Designing a minibinder against hydrogenase maturation factor HypA

The target is hydrogenase maturation factor HypA from Eubacteriales: MHEVSIMGDIFNIVNENIVNYKMKKVNKILLKVGEFTCVQEDALQFAFEAFSKDTVAEGAELIIDRVEATAKCSNCEEIFKITFVNKICPKCQTFSNNIVTGYELLLQEIEGE

The starting minibinder is: NELERTYAALEKILRKIIRESRRQPLSKEKRRKVRIAIRVIRRKIAEGDLEELKALLIIAKLFYDEIFNN

The predicted pose of the binder on its target:
């Protein structure tokens, strides 16, 4: 399950921060997740529950900030919302595959003591 | 073979989760987590490949222990 692999990578970073800052508790973890990653939020929450068990992050709130997929028009440079099936600039009616956002997968914030 | 063993183990842990959720009172939060777990496990069994199912099995066993065994 790729959500498990993703959470494993995130927890490597979380554990590094716990050690480096000698954190006694983690209250909140904020992830930025792009629409085009196709990550299922409930699967990510499920994985988080398991990885956080018996760590100082147990019981922490996992917040997933979803980032819309956008592209930049090759003609007018407008940034516009896209889907997998519709990447047509609303101003120029031209196709763009110059993806600006939508593939994010990163740890934005760790909050705790 | 390994795929069949993994499917059998996942089905077994899924049945245990359902059974234990019916046998004991759970907090509102734990009941929500159990509903999510059942949904995820069923979906991935239907859609997942062997590597995904193996990772899922590890996570599902840890989840069971956390929810029902403290």
């Amino acid at each position: 399950m790729h959500e498990v692999s993703i959470m494993g990578d995130i927890f490597n970073i979380v554990n590094e921060n716990i050690v480096n800052y000698k954190m006694k508790k983690v209250n909140k973890i904020l992830l930025k997740v792009g629409e085009f990653t196709c990550v299922q939020e409930d699967a990510l929450q499920f994985a988080f529950e398991a990885f956080s068990k018996d760590t100082v992050a147990e019981g922490a709130e996992l917040i997933i900030d979803r980032v819309e997929a956008t592209a930049k028009c090759s003609n007018c440079e407008e940034i516009f919302k896209i889907t997998f099936v519709n990447k047509i600039c609303p101003k120029c009616q031209t196709f763009s595959n110059n993806i600006v956002t939508g593939y994010e997968l990163l740890l934005q914030e760790i909050e705790g003591e | 073979n390994e795929l069949e063993r993994t499917y059998a183990a996942l089905e077994k842990i899924l049945r245990k989760i359902i059974r234990e959720s019916r046998r004991q009172p759970l907090s509102k939060e734990k009941r929500r987590k159990v509903r999510i777990a059942i949904r995820v496990i069923r979906r991935k069994i239907a859609e997942g490949d062997l590597e995904e199912l193996k990772a899922l099995l590890i996570i599902a066993k840890l989840f069971y222990d956390e929810i029902f065994n403290n």

All structures and binding outcomes in this document are computed predictions rather than measurements.

Does I59Q damage binding when made in the starting minibinder, the first parent sequence? It does; predicted binding suffers. In the binder's helix 3, Ile59 rests against a nonpolar patch formed by target Val4, Phe46, Ala50 and Phe51. The glutamine design cannot be placed reliably on the target, so its contacts are unknown. A polar amide probably suits this patch poorly, since it would give up water without finding hydrogen-bond partners.

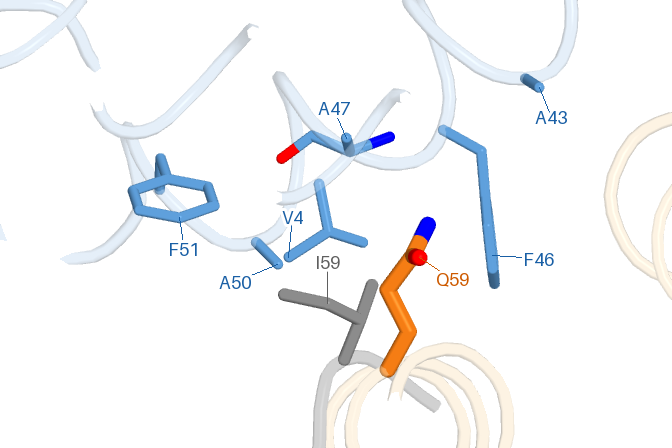
I59Q is shown near target Val4, Phe46, Ala50 and Phe51, with the old side chain in gray, the new one in orange and target residues in blue. Only one of the repeated predictions is pictured each time, with dashes for its possible hydrogen bonds; the discussion ignores those that don't recur across predictions.

How would you describe the impact of K33N with I59L on binding? Negative, most likely. Binder Lys33, in helix 2, forms a salt bridge with target Glu49, which a neutral asparagine cannot keep. Leucine leaves position 59 nonpolar but branches at a different point. No dependable binding geometry emerges, and either the lost charge or the altered shape could be responsible.

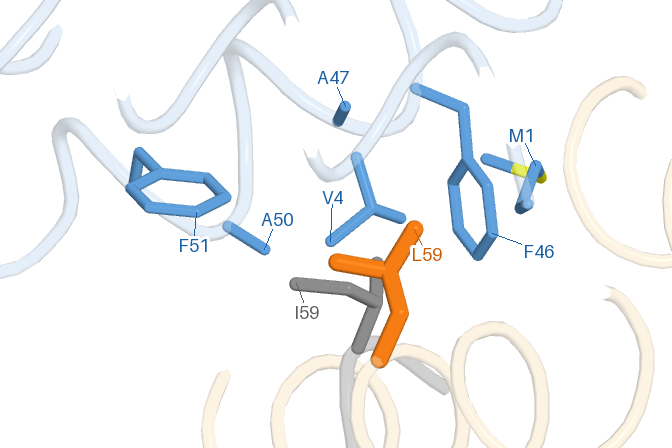
I59L is shown among target Val4, Phe46, Ala47, Ala50 and Phe51.

After R43F, how well does this binder bind? Probably less well than before. Binder Arg43, in helix 2, lies against target Gln40, hydrogen-bonds to it and forms a salt bridge with target Asp42. The new design's placement is uncertain, but a phenyl ring offers neither charge nor a hydrogen-bond donor, which plausibly explains the decline.

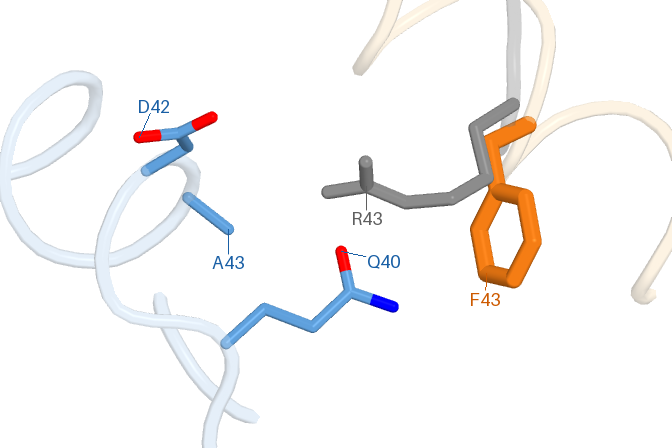
R43F is shown beside target Gln40, Asp42 and Ala43.

Which better describes the design with K33N and L56S: a stronger binder than the parent sequence, or a weaker one? A weaker one, by prediction. Binder Leu56, in helix 3, contacts target Met1 and Phe46, a greasy surface that a small, polar serine would cover poorly. K33N also removes the charge that pairs with target Glu49. The model finds no convincing complex, and the two effects cannot be separated.

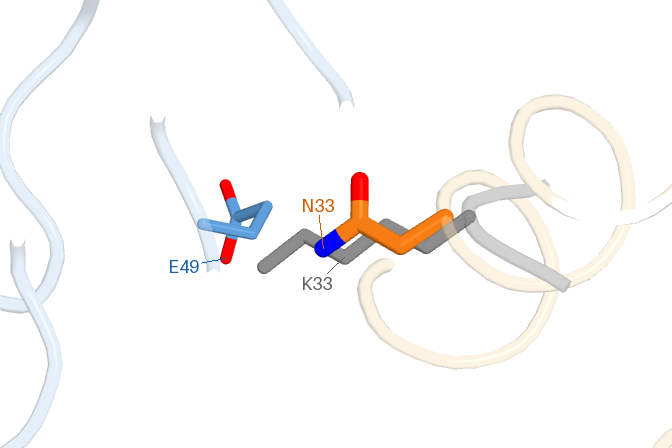
K33N is shown with target Glu49.

Do A37S and V40L together damage binding to the target? They do; modelled binding suffers. In helix 2, binder Ala37 touches target Phe46, while binder Val40 fits against target Asp42, Ala43 and Phe46. Serine would bring a hydroxyl up to the aromatic ring, and leucine needs more room than valine. Either might disturb a close fit, though there is no trustworthy structure to confirm it.

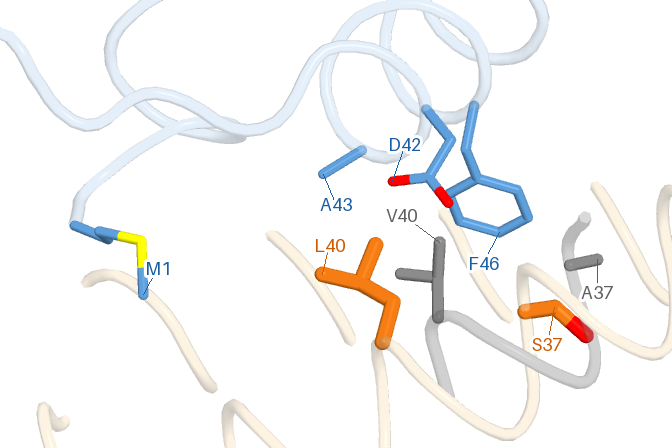
A37S and V40L are shown with target Met1, Asp42, Ala43 and Phe46.

What is the impact of E51W with E52R on binding? Negative, most likely. Near the start of helix 3, binder Glu51 only grazes target Met1, whereas binder Glu52 rests against it. The edits add a bulky ring and reverse a charge beside the target's amino terminus. Where the new side chains settle is unresolved, and the old contacts alone do not explain the result.

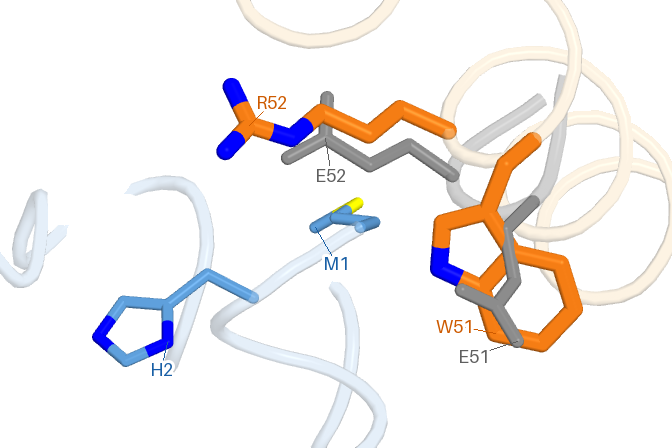
E51W and E52R are shown near target Met1 and His2.

After R39F and I59V, how well does this binder bind? Probably less well than the parent sequence. Phenylalanine cannot make the salt bridge that joins binder Arg39, in helix 2, to target Asp42. Valine shortens the side chain facing the target's nonpolar patch. With both edits present and no clear bound arrangement, the decline cannot be assigned to either one.

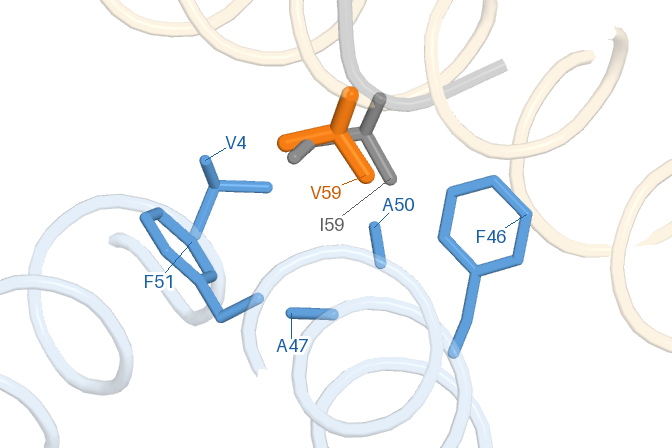
I59V is shown with target Val4, Phe46, Ala47, Ala50 and Phe51.

Is the design with I59M and D65N a stronger binder than the parent sequence, or a weaker one? It is predicted to be weaker. Binder Asp65, in helix 3, has no lasting contact with the target here, so suspicion falls on the longer, more flexible methionine, which may fit poorly near target Phe46 and Phe51. This remains an inference, as the complex is poorly defined and D65N also removes a charge.

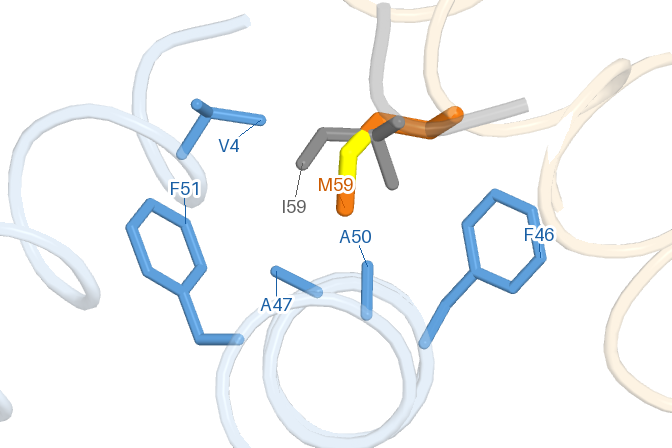
I59M is shown beside target Val4, Phe46, Ala47, Ala50 and Phe51.

Do I36R and E66L damage binding to the target? They don't; predicted binding improves greatly. In helix 2, binder Ile36 only brushes target Asp42, but Arg36 lies along target Asp42 and Gln45 and forms a salt bridge with target Glu49. In helix 3, binder Glu66 holds a negative charge close to target Glu49 and Glu58. Leu66 sheds that charge while resting against both of them and target Lys53.

Both edits appear to suit an acidic surface, one by adding attraction and the other by relieving repulsion, although their separate shares are unknown. This design becomes the parent sequence.

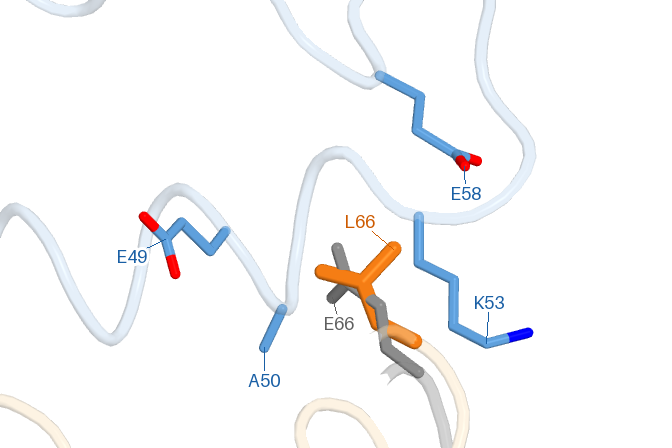
E66L is shown with target Glu49, Ala50, Lys53 and Glu58.

How would you describe the impact of V40L with I59W? Strongly negative, most likely. Binder Val40 and Ile59 meet target Phe46 from different helices, and both edits add bulk, especially the tryptophan. Crowding around that ring is a reasonable explanation, though the design has no reliable docked position to inspect.

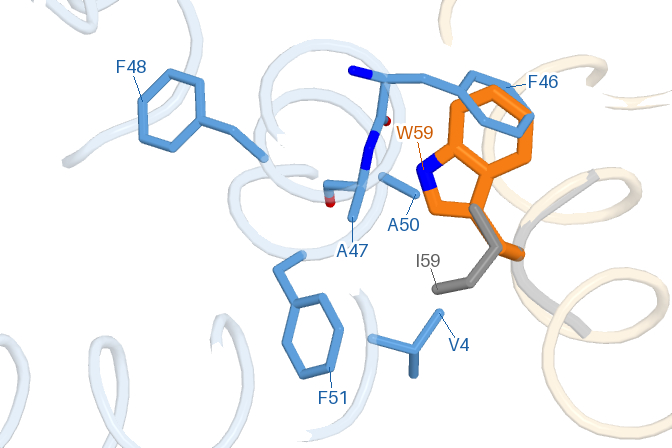
I59W is shown with the variant laid onto the parent sequence's pose, near target Val4, Phe46, Ala50 and Phe51.

After K44I and L62K, how well does this binder bind? Probably better than before. Binder Lys44, in helix 2, touches target Met1, forms a salt bridge with target Glu3 and hydrogen-bonds to target Gln40, whereas Ile44 merely skims target Val4. In helix 3, Lys62 leans on target Ala50 as Leu62 does, presumably through its hydrocarbon stem.

The edited sites do not explain the gain, but their neighbours rearrange. Binder Arg43 switches its salt bridge from target Asp42 to Glu3, binder Asp49 gains a hydrogen bond to target His2, and binder Glu52 shifts from target Met1 to His2. The benefit may come from this new fit around the target's amino terminus. Both edits join the parent sequence.

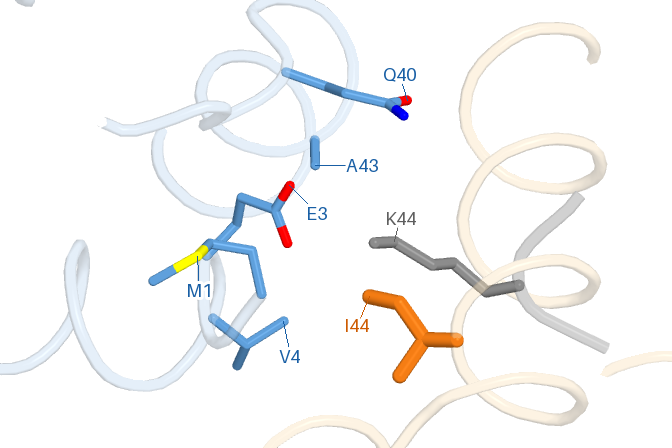
K44I is shown near target Met1, Glu3, Val4 and Gln40.

Which better describes the design with V40L and R43H: stronger than the parent sequence, or weaker? Much weaker, as modelled. Binder Arg43 now links target Glu3 and Gln40, and a shorter, mostly neutral histidine is unlikely to do the same. The new contacts cannot be established. Leucine at binder position 40 again accompanies a decline, which suggests limited room, but it is never tested alone.

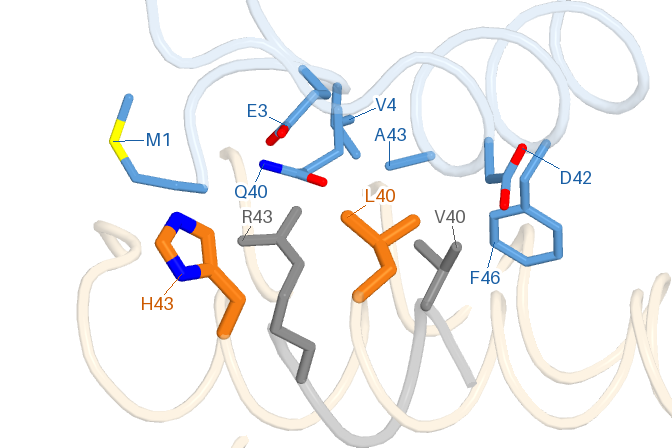
V40L and R43H are shown with target Glu3, Gln40, Asp42, Ala43 and Phe46.

Do R39Y and A55D damage binding to the target? They do; computed binding suffers. Binder Tyr39 loses arginine's salt bridge to target Asp42 and makes only glancing contact with it and target Gln40. In helix 3, Asp55 keeps alanine's contact with target Val4 but sets a charge against that nonpolar side chain. Binder Glu52 also loses its hydrogen bonds to the backbone of target Glu3 and Val4. Either edit could contribute.

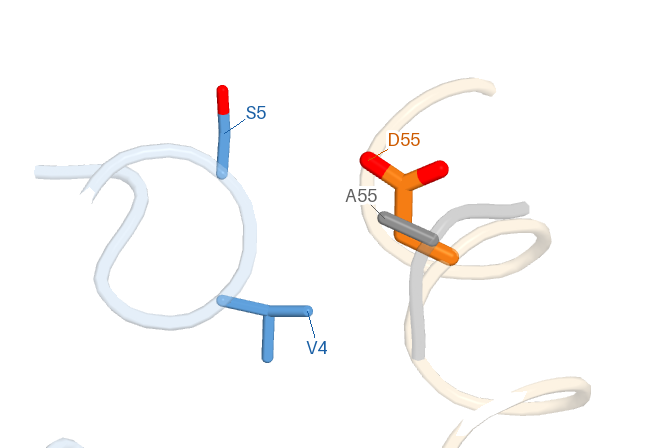
A55D is shown beside target Val4 and Ser5.

What impact do K33H and R36K have on binding? A large negative one, most likely. Binder His33 still touches target Glu49, but with a hydrogen bond in place of lysine's salt bridge. Binder Lys36 keeps none of arginine's steady contacts with target Asp42, Gln45 and Glu49. Losing the salt bridges to Glu49 is a likely cause, and positive charge alone seems insufficient at position 36, where arginine offers longer reach and a broader charged group.

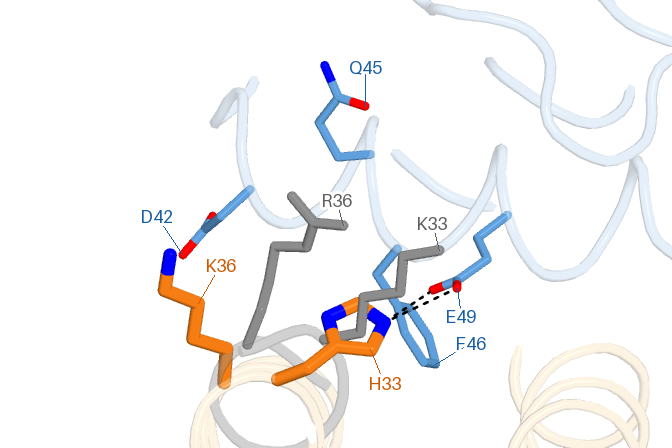
K33H and R36K are shown with target Asp42, Gln45, Phe46 and Glu49.

After R43I, how well does this binder bind? Probably far less well than before. Binder Ile43 makes no persistent contact, so the salt bridge to target Glu3 and the hydrogen bond to target Gln40 disappear. Hydrogen bonds from binder Asp49 to target His2 and from binder Glu52 to the backbone of target Glu3 go too. Since a single edit does all this, Arg43 seems to steady the surrounding polar network.

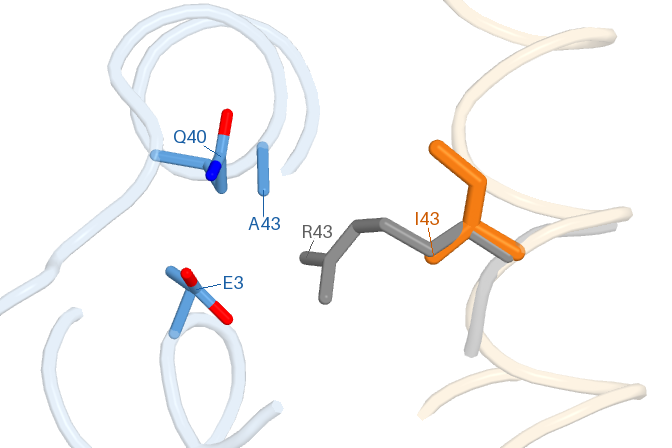
R43I is shown near target Glu3, Gln40 and Ala43.

Is the I59A design a stronger binder than the parent sequence, or a weaker one? A stronger binder, by prediction. Binder Ile59 touches target Val4, Phe46, Ala47, Ala50 and Phe51, while Ala59 keeps only the phenylalanines. However, binder Ala55 now reaches target Ser5 and binder Lys62 reaches target Phe51, although binder Arg43 loses its hydrogen bond to target Gln40.

A methyl group may let helix 3 settle closer to the target. Valine is also smaller than isoleucine, but it is still branched, and its design carries R39F on a different parent sequence. I59A is carried forward.

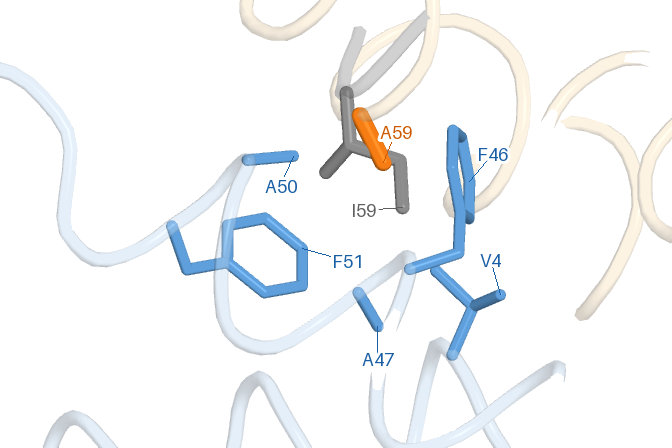
I59A is shown among target Val4, Phe46, Ala47, Ala50 and Phe51.

Do A8K and E11R damage binding to the target? They don't; predicted binding is stable. Both positions lie in the binder's helix 1 and have no sustained contact with the target before or after the edits. The added positive charge is probably too distant to matter, and the parent sequence stays as it is.

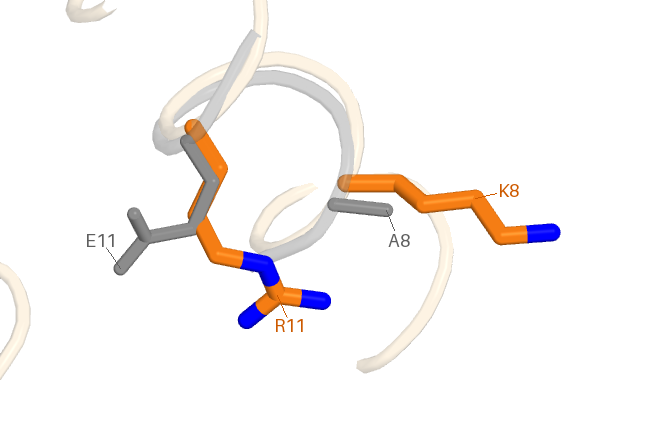
A8K and E11R are shown, with no target residue close enough to be drawn.

How would you describe the impact of A8S with S21A on binding? Negligible, most likely. One edit adds a hydroxyl to helix 1 and the other removes one. Neither the old nor the new side chains engage the target, which fits the unchanged outcome, and the edits are not kept.

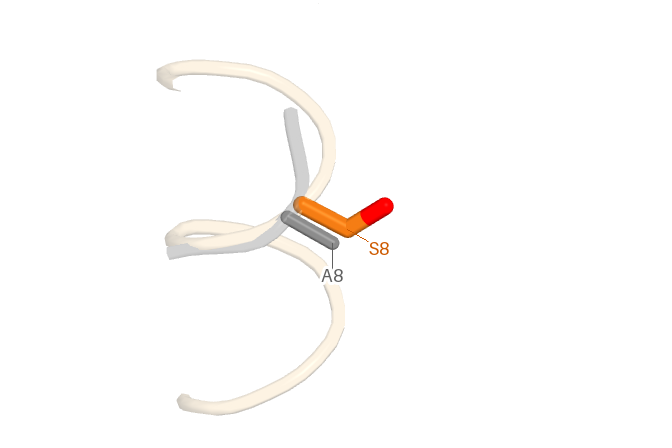
A8S is shown, with no target residue near enough to appear.

The best design overall carries I36R, K44I, I59A, L62K and E66L. It has a confidently modelled interface and is predicted to bind far better than the starting minibinder.

Its sequence is: NELERTYAALEKILRKIIRESRRQPLSKEKRRKVRRAIRVIRRIIAEGDLEELKALLIAAKKFYDLIFNN

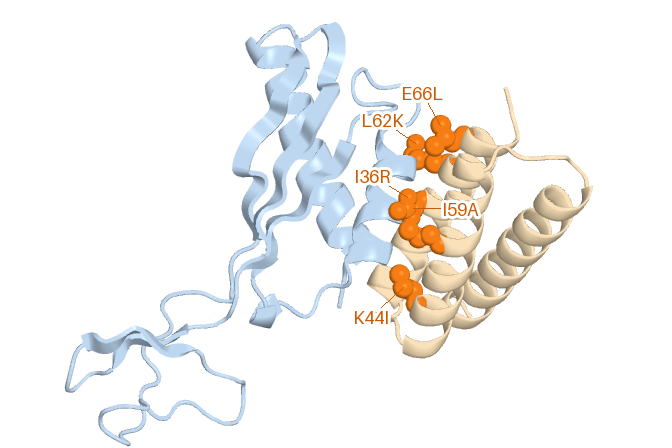
The whole final complex is shown with the target in pale blue, the binder in pale orange and the side chains that differ from the start as orange spheres.

The predictions favor a binder whose helices 2 and 3 surround target Phe46 with nonpolar side chains: Ala37, Val40, Ile41, Leu56, Ala59 and Phe63. Alanine is preferred to isoleucine at position 59, and glutamine is disfavored there. Extra bulk at 40 or 59 and polar residues at 37, 55 or 56 look risky, though that evidence comes from paired edits.

Around this centre, the predictions favor long, positive side chains facing the target's acids: binder Lys33 and Arg36 for target Glu49, binder Arg39 for target Asp42, and binder Arg43 for target Glu3. The case is clearest at 43, where either nonpolar replacement alone lowers predicted binding. Binder Asp49 and Glu52 supply hydrogen bonds to the target's amino-terminal segment, and Ile44 and Lys62 are favored as a pair, while the tested helix 1 positions matter little. The favored designs keep position 66 uncharged beside target Glu49 and Glu58, and avoid trading their salt-bridging residues for shorter or neutral ones.